Researcher: The target is an ATP-dependent DNA ligase family protein from a Myxococcota bacterium: MNTPMLLKNFEDTPVRYPLWVERKHDGIRAVVLVDEAGRGTAWSRYGRPLPAAQGIADQVAATMGPGHVVDGELDAGSWGLTQSAIKRKDPAGLVYRPWDALTLSEWTAGLSEAHLMKRRARLDVLRGVPGVEVVDGLLVLNEAALGVCFTDAIERKFEGVVIKDLHAPYVCGVRSGMWQKLKMGRREEW

The starting nanobody, numbered sequentially, is: QVQLQESGGGLVQPGGSLRLSCAASGSISNTLMVGWYRQAPGKQREPVAISQSNGRISYAEPVKGRFTISRDNAQNKVYLQMNSLKPEDTAVYYCWLLDLNSDPDSWGQGTQVTVSS

This is the structural model for those sequences.
Amino acid sequence: MNTPMLLKNFEDTPVRYPLWVERKHDGIRAVVLVDEAGRGTAWSRYGRPLPAAQGIADQVAATMGPGHVVDGELDAGSWGLTQSAIKRKDPAGLVYRPWDALTLSEWTAGLSEAHLMKRRARLDVLRGVPGVEVVDGLLVLNEAALGVCFTDAIERKFEGVVIKDLHAPYVCGVRSGMWQKLKMGRREEW
Amino acid sequence: QVQLQESGGGLVQPGGSLRLSCAASGSISNTLMVGWYRQAPGKQREPVAISQSNGRISYAEPVKGRFTISRDNAQNKVYLQMNSLKPEDTAVYYCWLLDLNSDPDSWGQGTQVTVSS
């Protein structure tokens, strides 16, 4: 089983604007795989089953149909609450927050070369599904706008932001500089 | 592949206004993104204003409050109203479009805007 693409810490590496910027939630990574028969299953970032999320996986499968892989995170209100719910296999209070989607063929090959916004467009059918909250973002067109976006995220009590290059491929298992997290305490680096 | 053609560039004094127009050869109603980039001499092409299909609009900070992007989906046109122009706005302005079927993105040929006294 392939594993999802990973984040890098924000560095003084050149970035290519425009950037897609998402608020960073404090959840646990979860991949929902919908097989060719239309059966949904949920998996950790390490490829372990997540039975607590089976109801979410069923909803994703019913809505998107066969041959899809959805990347996101589970959240029960905090990291600790989420970890506890997963450990107890307790679906109550779990919300799934997807931010990317691949076809099953792309996932099996370990690569999607589709533009980020094309991959994200696959998630639109999940809007309004109970227990699923698609992660939205903002286009940020220059460094000054990124600073405004980050400050707003911090004021709203998020950990920070995730910045994503629009044209970079999704590469399974790779910690890519094309997806970077920017947290409190890194403010001077922009 | 959608074809894009810009118009409305020219020479203008600081503090002046220009309105750029971009005509698309096909529908822009279902595009993922459409907007404007610019490239000043010796610099990289940079985004200026982008309109998303969901109606959300993003501006580069140096133009915010002075530039306004709009679209006419019925006529397949995108506009950039540029007010309070400054010499640093001097650049070639490009219309740009991303839709589900484009690969690569669609670009216009560009129109020159020169802000000089």

Modeller: All structures and binding outcomes here are computed predictions, not measurements.

Researcher: Which way does binding move with Q52Y and R56Y in CDR2?

Modeller: Sharply downward, in the prediction. Q52 lay against target L139, and R56 hydrogen-bonded to the target's G137 backbone. The mutant has no reliable pose; two bulky rings may not fit here.

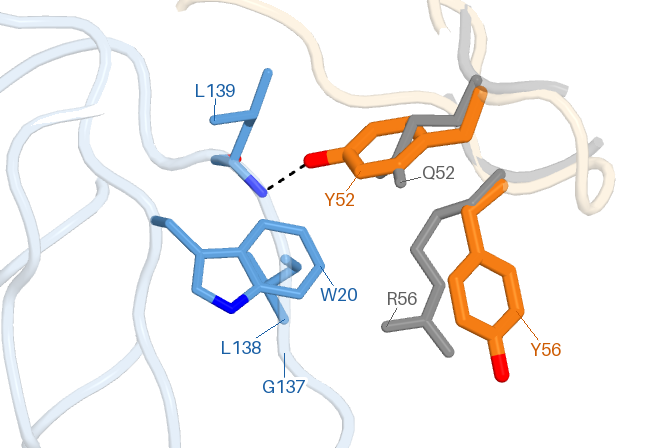
Q52Y and R56Y near target G137 and L139, with old side chains gray, new ones orange and target residues blue. Throughout, dashed lines are the polar contacts of just the one model drawn; the description keeps to bonds found in a majority of the models.

Researcher: Does I50L, also in CDR2, affect binding?

Modeller: It seems to: predicted binding improves, making this the reference. Leucine keeps isoleucine's hydrophobic contacts with target P18 and L139 but loses L141. The benefit may lie elsewhere, as binder Y37 gains a hydrogen bond to target H167 and binder W96 meets target H115 and H167.

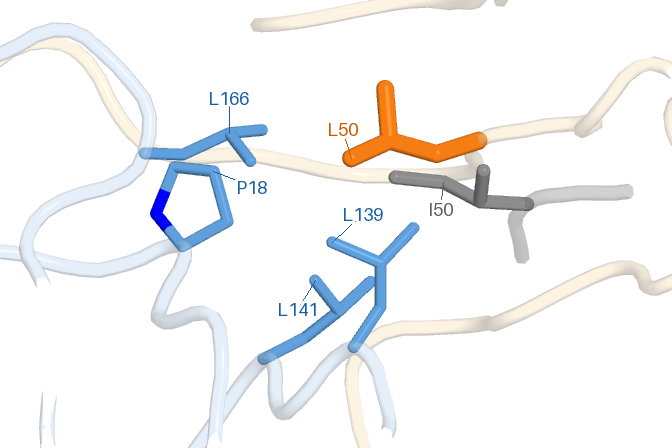
I50L beside target P18, L139 and L141.

Researcher: Should we expect improvement from L98V and L100Q in CDR3?

Modeller: No, expect a steep decline. L98 touched target H115, M117 and K118, whereas the shorter valine reaches only H115. Position 100 goes from grazing target K118 and A121 to grazing K118 alone. Lost hydrophobic coverage is a plausible cause.

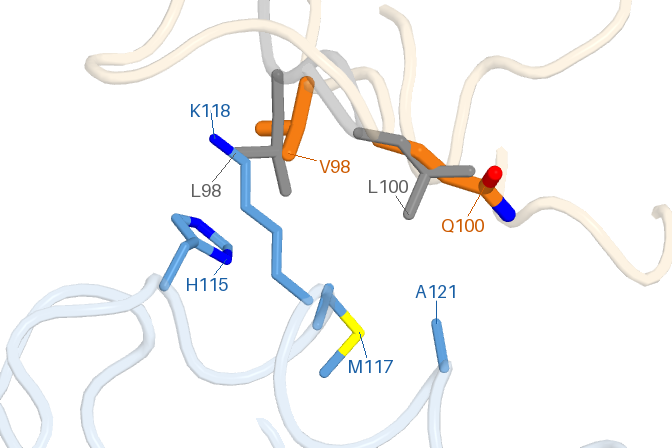
L98V and L100Q near target H115, M117 and K118.

Researcher: What is the effect of N30R in CDR1?

Modeller: Neutral, as modelled. Neither side chain makes lasting contact with the target, and the reference stands.

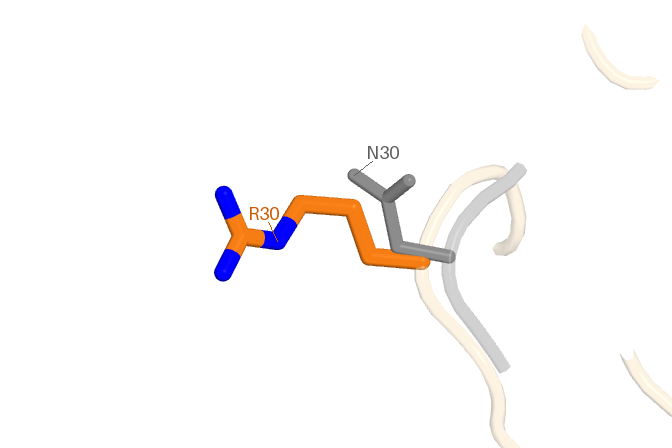
N30R, with no target residue close enough to draw.

Researcher: What do L98F and D105N in CDR3 do to affinity?

Modeller: They greatly reduce predicted affinity. L98 covered target H115, M117 and K118, while D105 brushed target H115 and H167. No dependable pose emerges, so I can't separate the added ring from the lost charge.

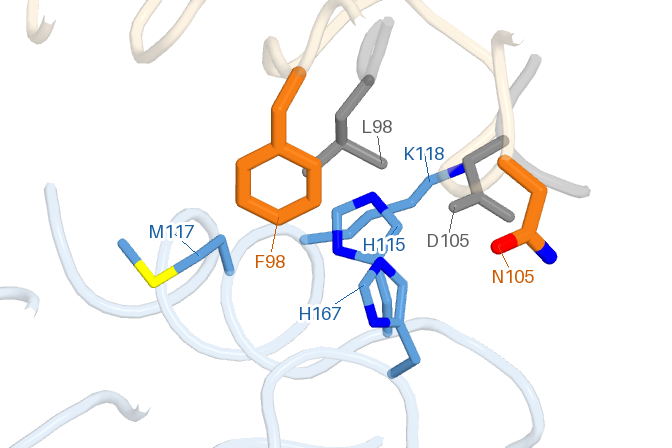
L98F and D105N near target H115, M117 and H167.

Researcher: Which direction does binding take with Q52E in CDR2 and S102N in CDR3?

Modeller: Upward, by prediction, and this becomes the reference. Position 52 still rests on target L139, and 102 still hydrogen-bonds through its backbone to target K118. Binder L32 loses target M117. These contacts don't explain the gain.

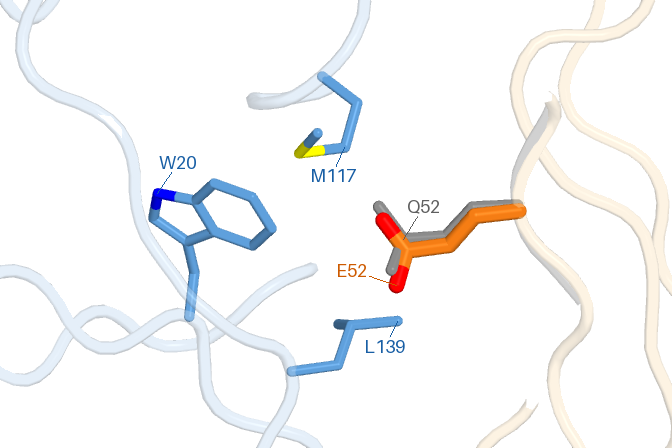
Q52E beside target W20 and L139.

Researcher: Does combining N30R with E52Q affect binding?

Modeller: Apparently so: modelled binding weakens, and we keep the reference. R30 stays clear of the target, while glutamine only skims target W20 and L139, where glutamate sat firmly on L139. Since N30R alone was neutral, losing glutamate is the likelier cause.

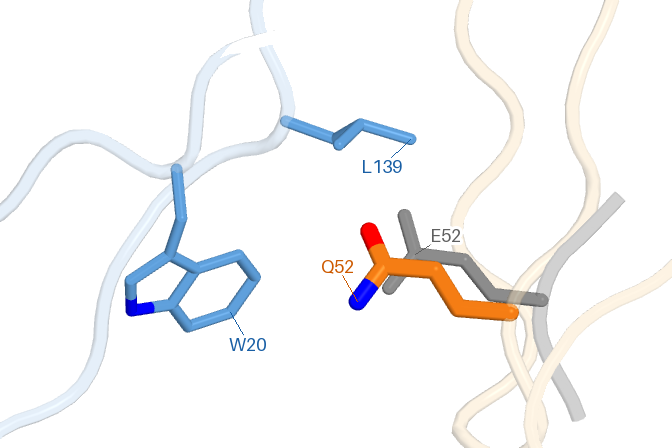
E52Q beside target W20 and L139.

Researcher: Would L32F in CDR1 with L98M improve the binder?

Modeller: No, a decline is expected. F32 loses leucine's contact with target K118. The flexible M98 keeps target H115 and M117, trading K118 for L166 and H167. Binder R56 gains a salt bridge to target D136, but binder Y37 loses its hydrogen bond, and the losses may outweigh the gains.

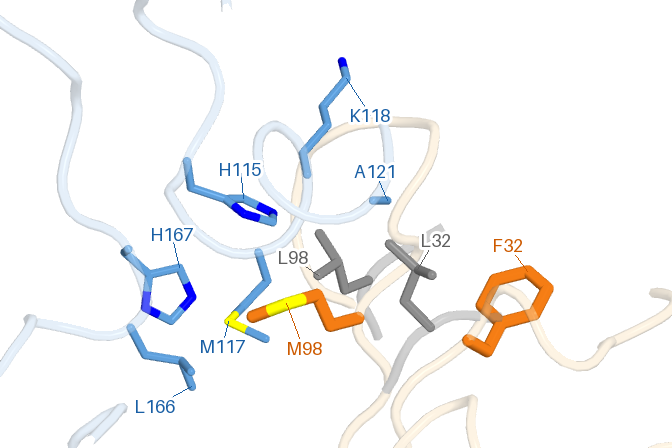
L98M and L32F near target H115, M117, K118 and H167.

Researcher: Briefly, what is the effect of R56K with D99G in CDR3?

Modeller: Strongly negative, in the prediction. R56 leaned on target L138; lysine instead hydrogen-bonds to the target's G137 backbone. D99 grazed target K118, while glycine's backbone bonds to target H115. However, binder N102 loses its bond to K118, and glycine may loosen the loop.

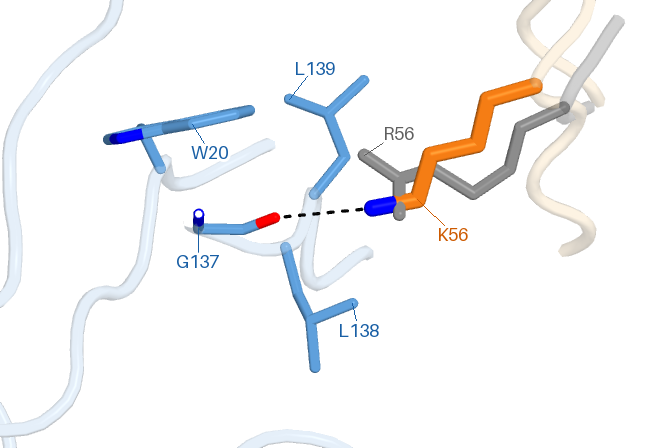
R56K beside target G137 and L138.

Researcher: What happens to affinity with L98W and D105L?

Modeller: Predicted affinity falls steeply, with no trustworthy pose. Tryptophan may be too large for leucine's place by target H115 and M117. Alternatively, aspartate may matter near the target histidines: both mutants replacing D105 lack a clear pose.

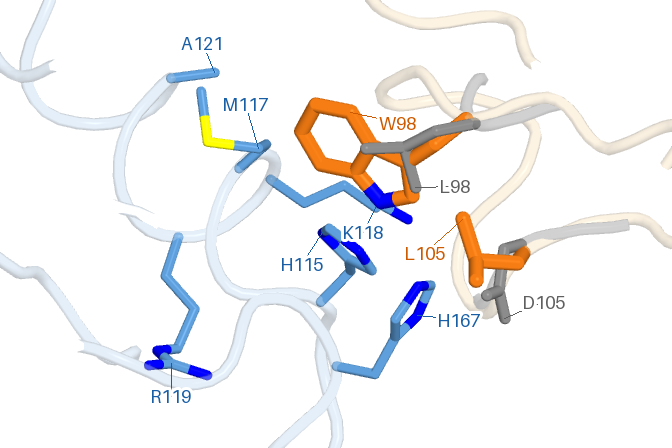
L98W and D105L laid onto the earlier design's pose, near target H115, M117 and H167.

Researcher: Which way do S58F and Y59N in CDR2 send binding?

Modeller: Far downward, as computed. F58 extends serine's contact with target L141 to L138 and L139, while N59 skims only L141, losing tyrosine's light touch on target N142. Binder E52 and R56 lose their contacts with target L139 and L138, so the ring may displace useful neighbours.

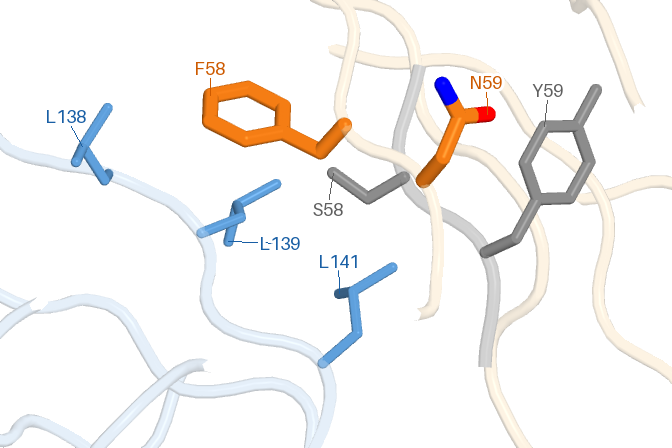
S58F and Y59N beside target L138, L139 and L141.

Researcher: Does N30R with L50I change binding?

Modeller: It seems to: predicted binding improves, giving a new reference. R30 still has no steady partner. I50 touches target L139 and L141, where leucine touched P18 and L139, and binder Y59 gains a backbone hydrogen bond to target N142. Leucine was favored earlier, so the preference probably depends on the surrounding residues.

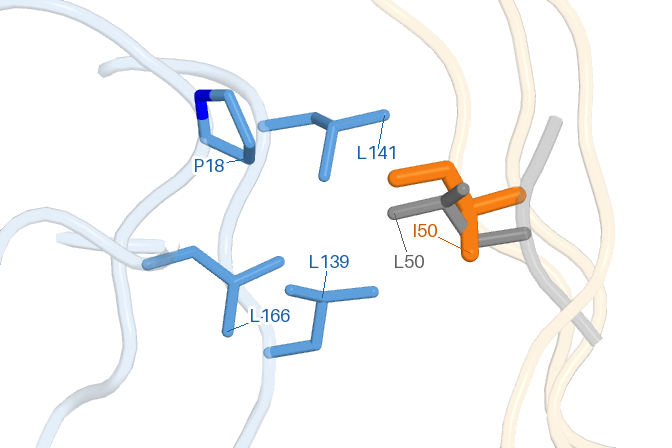
L50I beside target P18, L139 and L141.

Researcher: Should M33L in CDR1 with N102V improve things?

Modeller: No, expect weaker binding. L33 adds target L139 to methionine's contact with M117, and V102 keeps the backbone bond to target K118. But binder Y37 loses target H167, and binder Y59 loses its bond to target N142. Neither swap can be singled out.

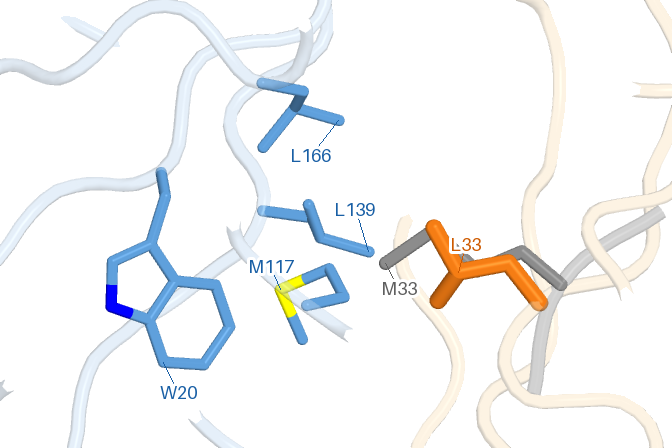
M33L beside target M117 and L139.

Researcher: What is the effect of M33L with L98F?

Modeller: Positive, by prediction, and this becomes the reference. The pose shifts, with L33 touching target L139 instead of M117. F98 keeps target H115 and M117 and exchanges K118 for L166 and H167, a mix suited to an aromatic ring. Binder D99 and N101 gain backbone bonds to H115, and binder R56 bonds to the target's G137 backbone, though binder Y37 loses its contacts. Both swaps fared poorly in other pairings, so context appears to matter.

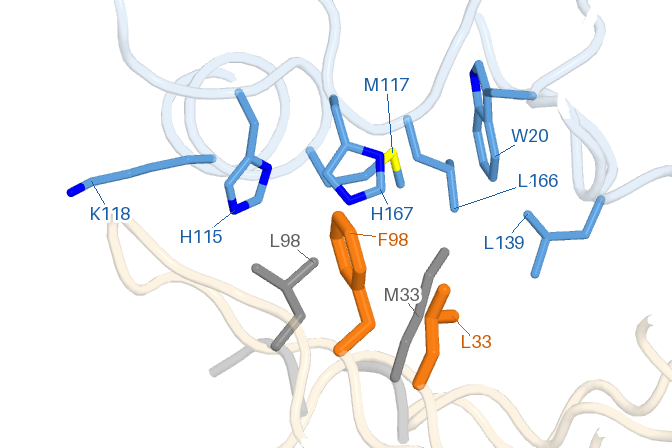
L98F and M33L near target H115, M117, L139, L166 and H167.

Researcher: What does F98R do to affinity?

Modeller: It reduces predicted affinity sharply. The pose moves, and arginine leaves the ring's contacts with target H115, M117 and L166. It keeps H167 and hydrogen-bonds to the target's Y17 and P18 backbone, but sits near the like-charged target R16. Lost packing and repulsion probably both contribute.

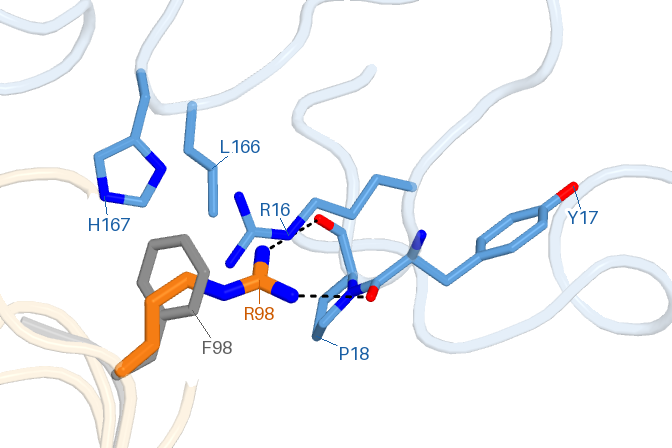
F98R near target R16, Y17, P18 and H167, with the old binder laid onto the new pose.

Researcher: Which design is best overall?

Modeller: The one carrying N30R, M33L, Q52E, L98F and S102N, predicted to bind far better than the start, with a confidently modelled interface: QVQLQESGGGLVQPGGSLRLSCAASGSISRTLLVGWYRQAPGKQREPVAISESNGRISYAEPVKGRFTISRDNAQNKVYLQMNSLKPEDTAVYYCWLFDLNNDPDSWGQGTQVTVSS

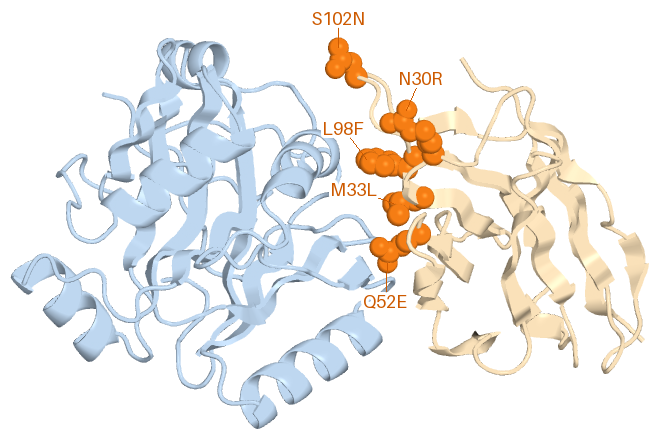
The final complex, with target pale blue, binder pale orange and side chains that differ from the start as orange spheres.

Researcher: What does this target want from a binder?

Modeller: The predictions favor hydrophobic packing in two areas. Around target P18, L139 and L141, they favor binder L33 and I50, with E52 on L139, a small S58 on L141 and R56 reaching G137 and L138. Framework P47 rests on target Y17 and L141.

In the other area, they favor binder F98 among target H115, M117, L166 and H167, with binder L32 and L100 also on M117. Hydrogen bonds surround it, from the binder's 99 and 101 backbones to H115, from N102 to target K118, and from D105 to H167.

They disfavor arginine at 98. With less certainty, because the swaps came paired, they also argue against valine or tryptophan there, aromatic rings at 32, 52, 56 or 58, and replacing D99 or D105.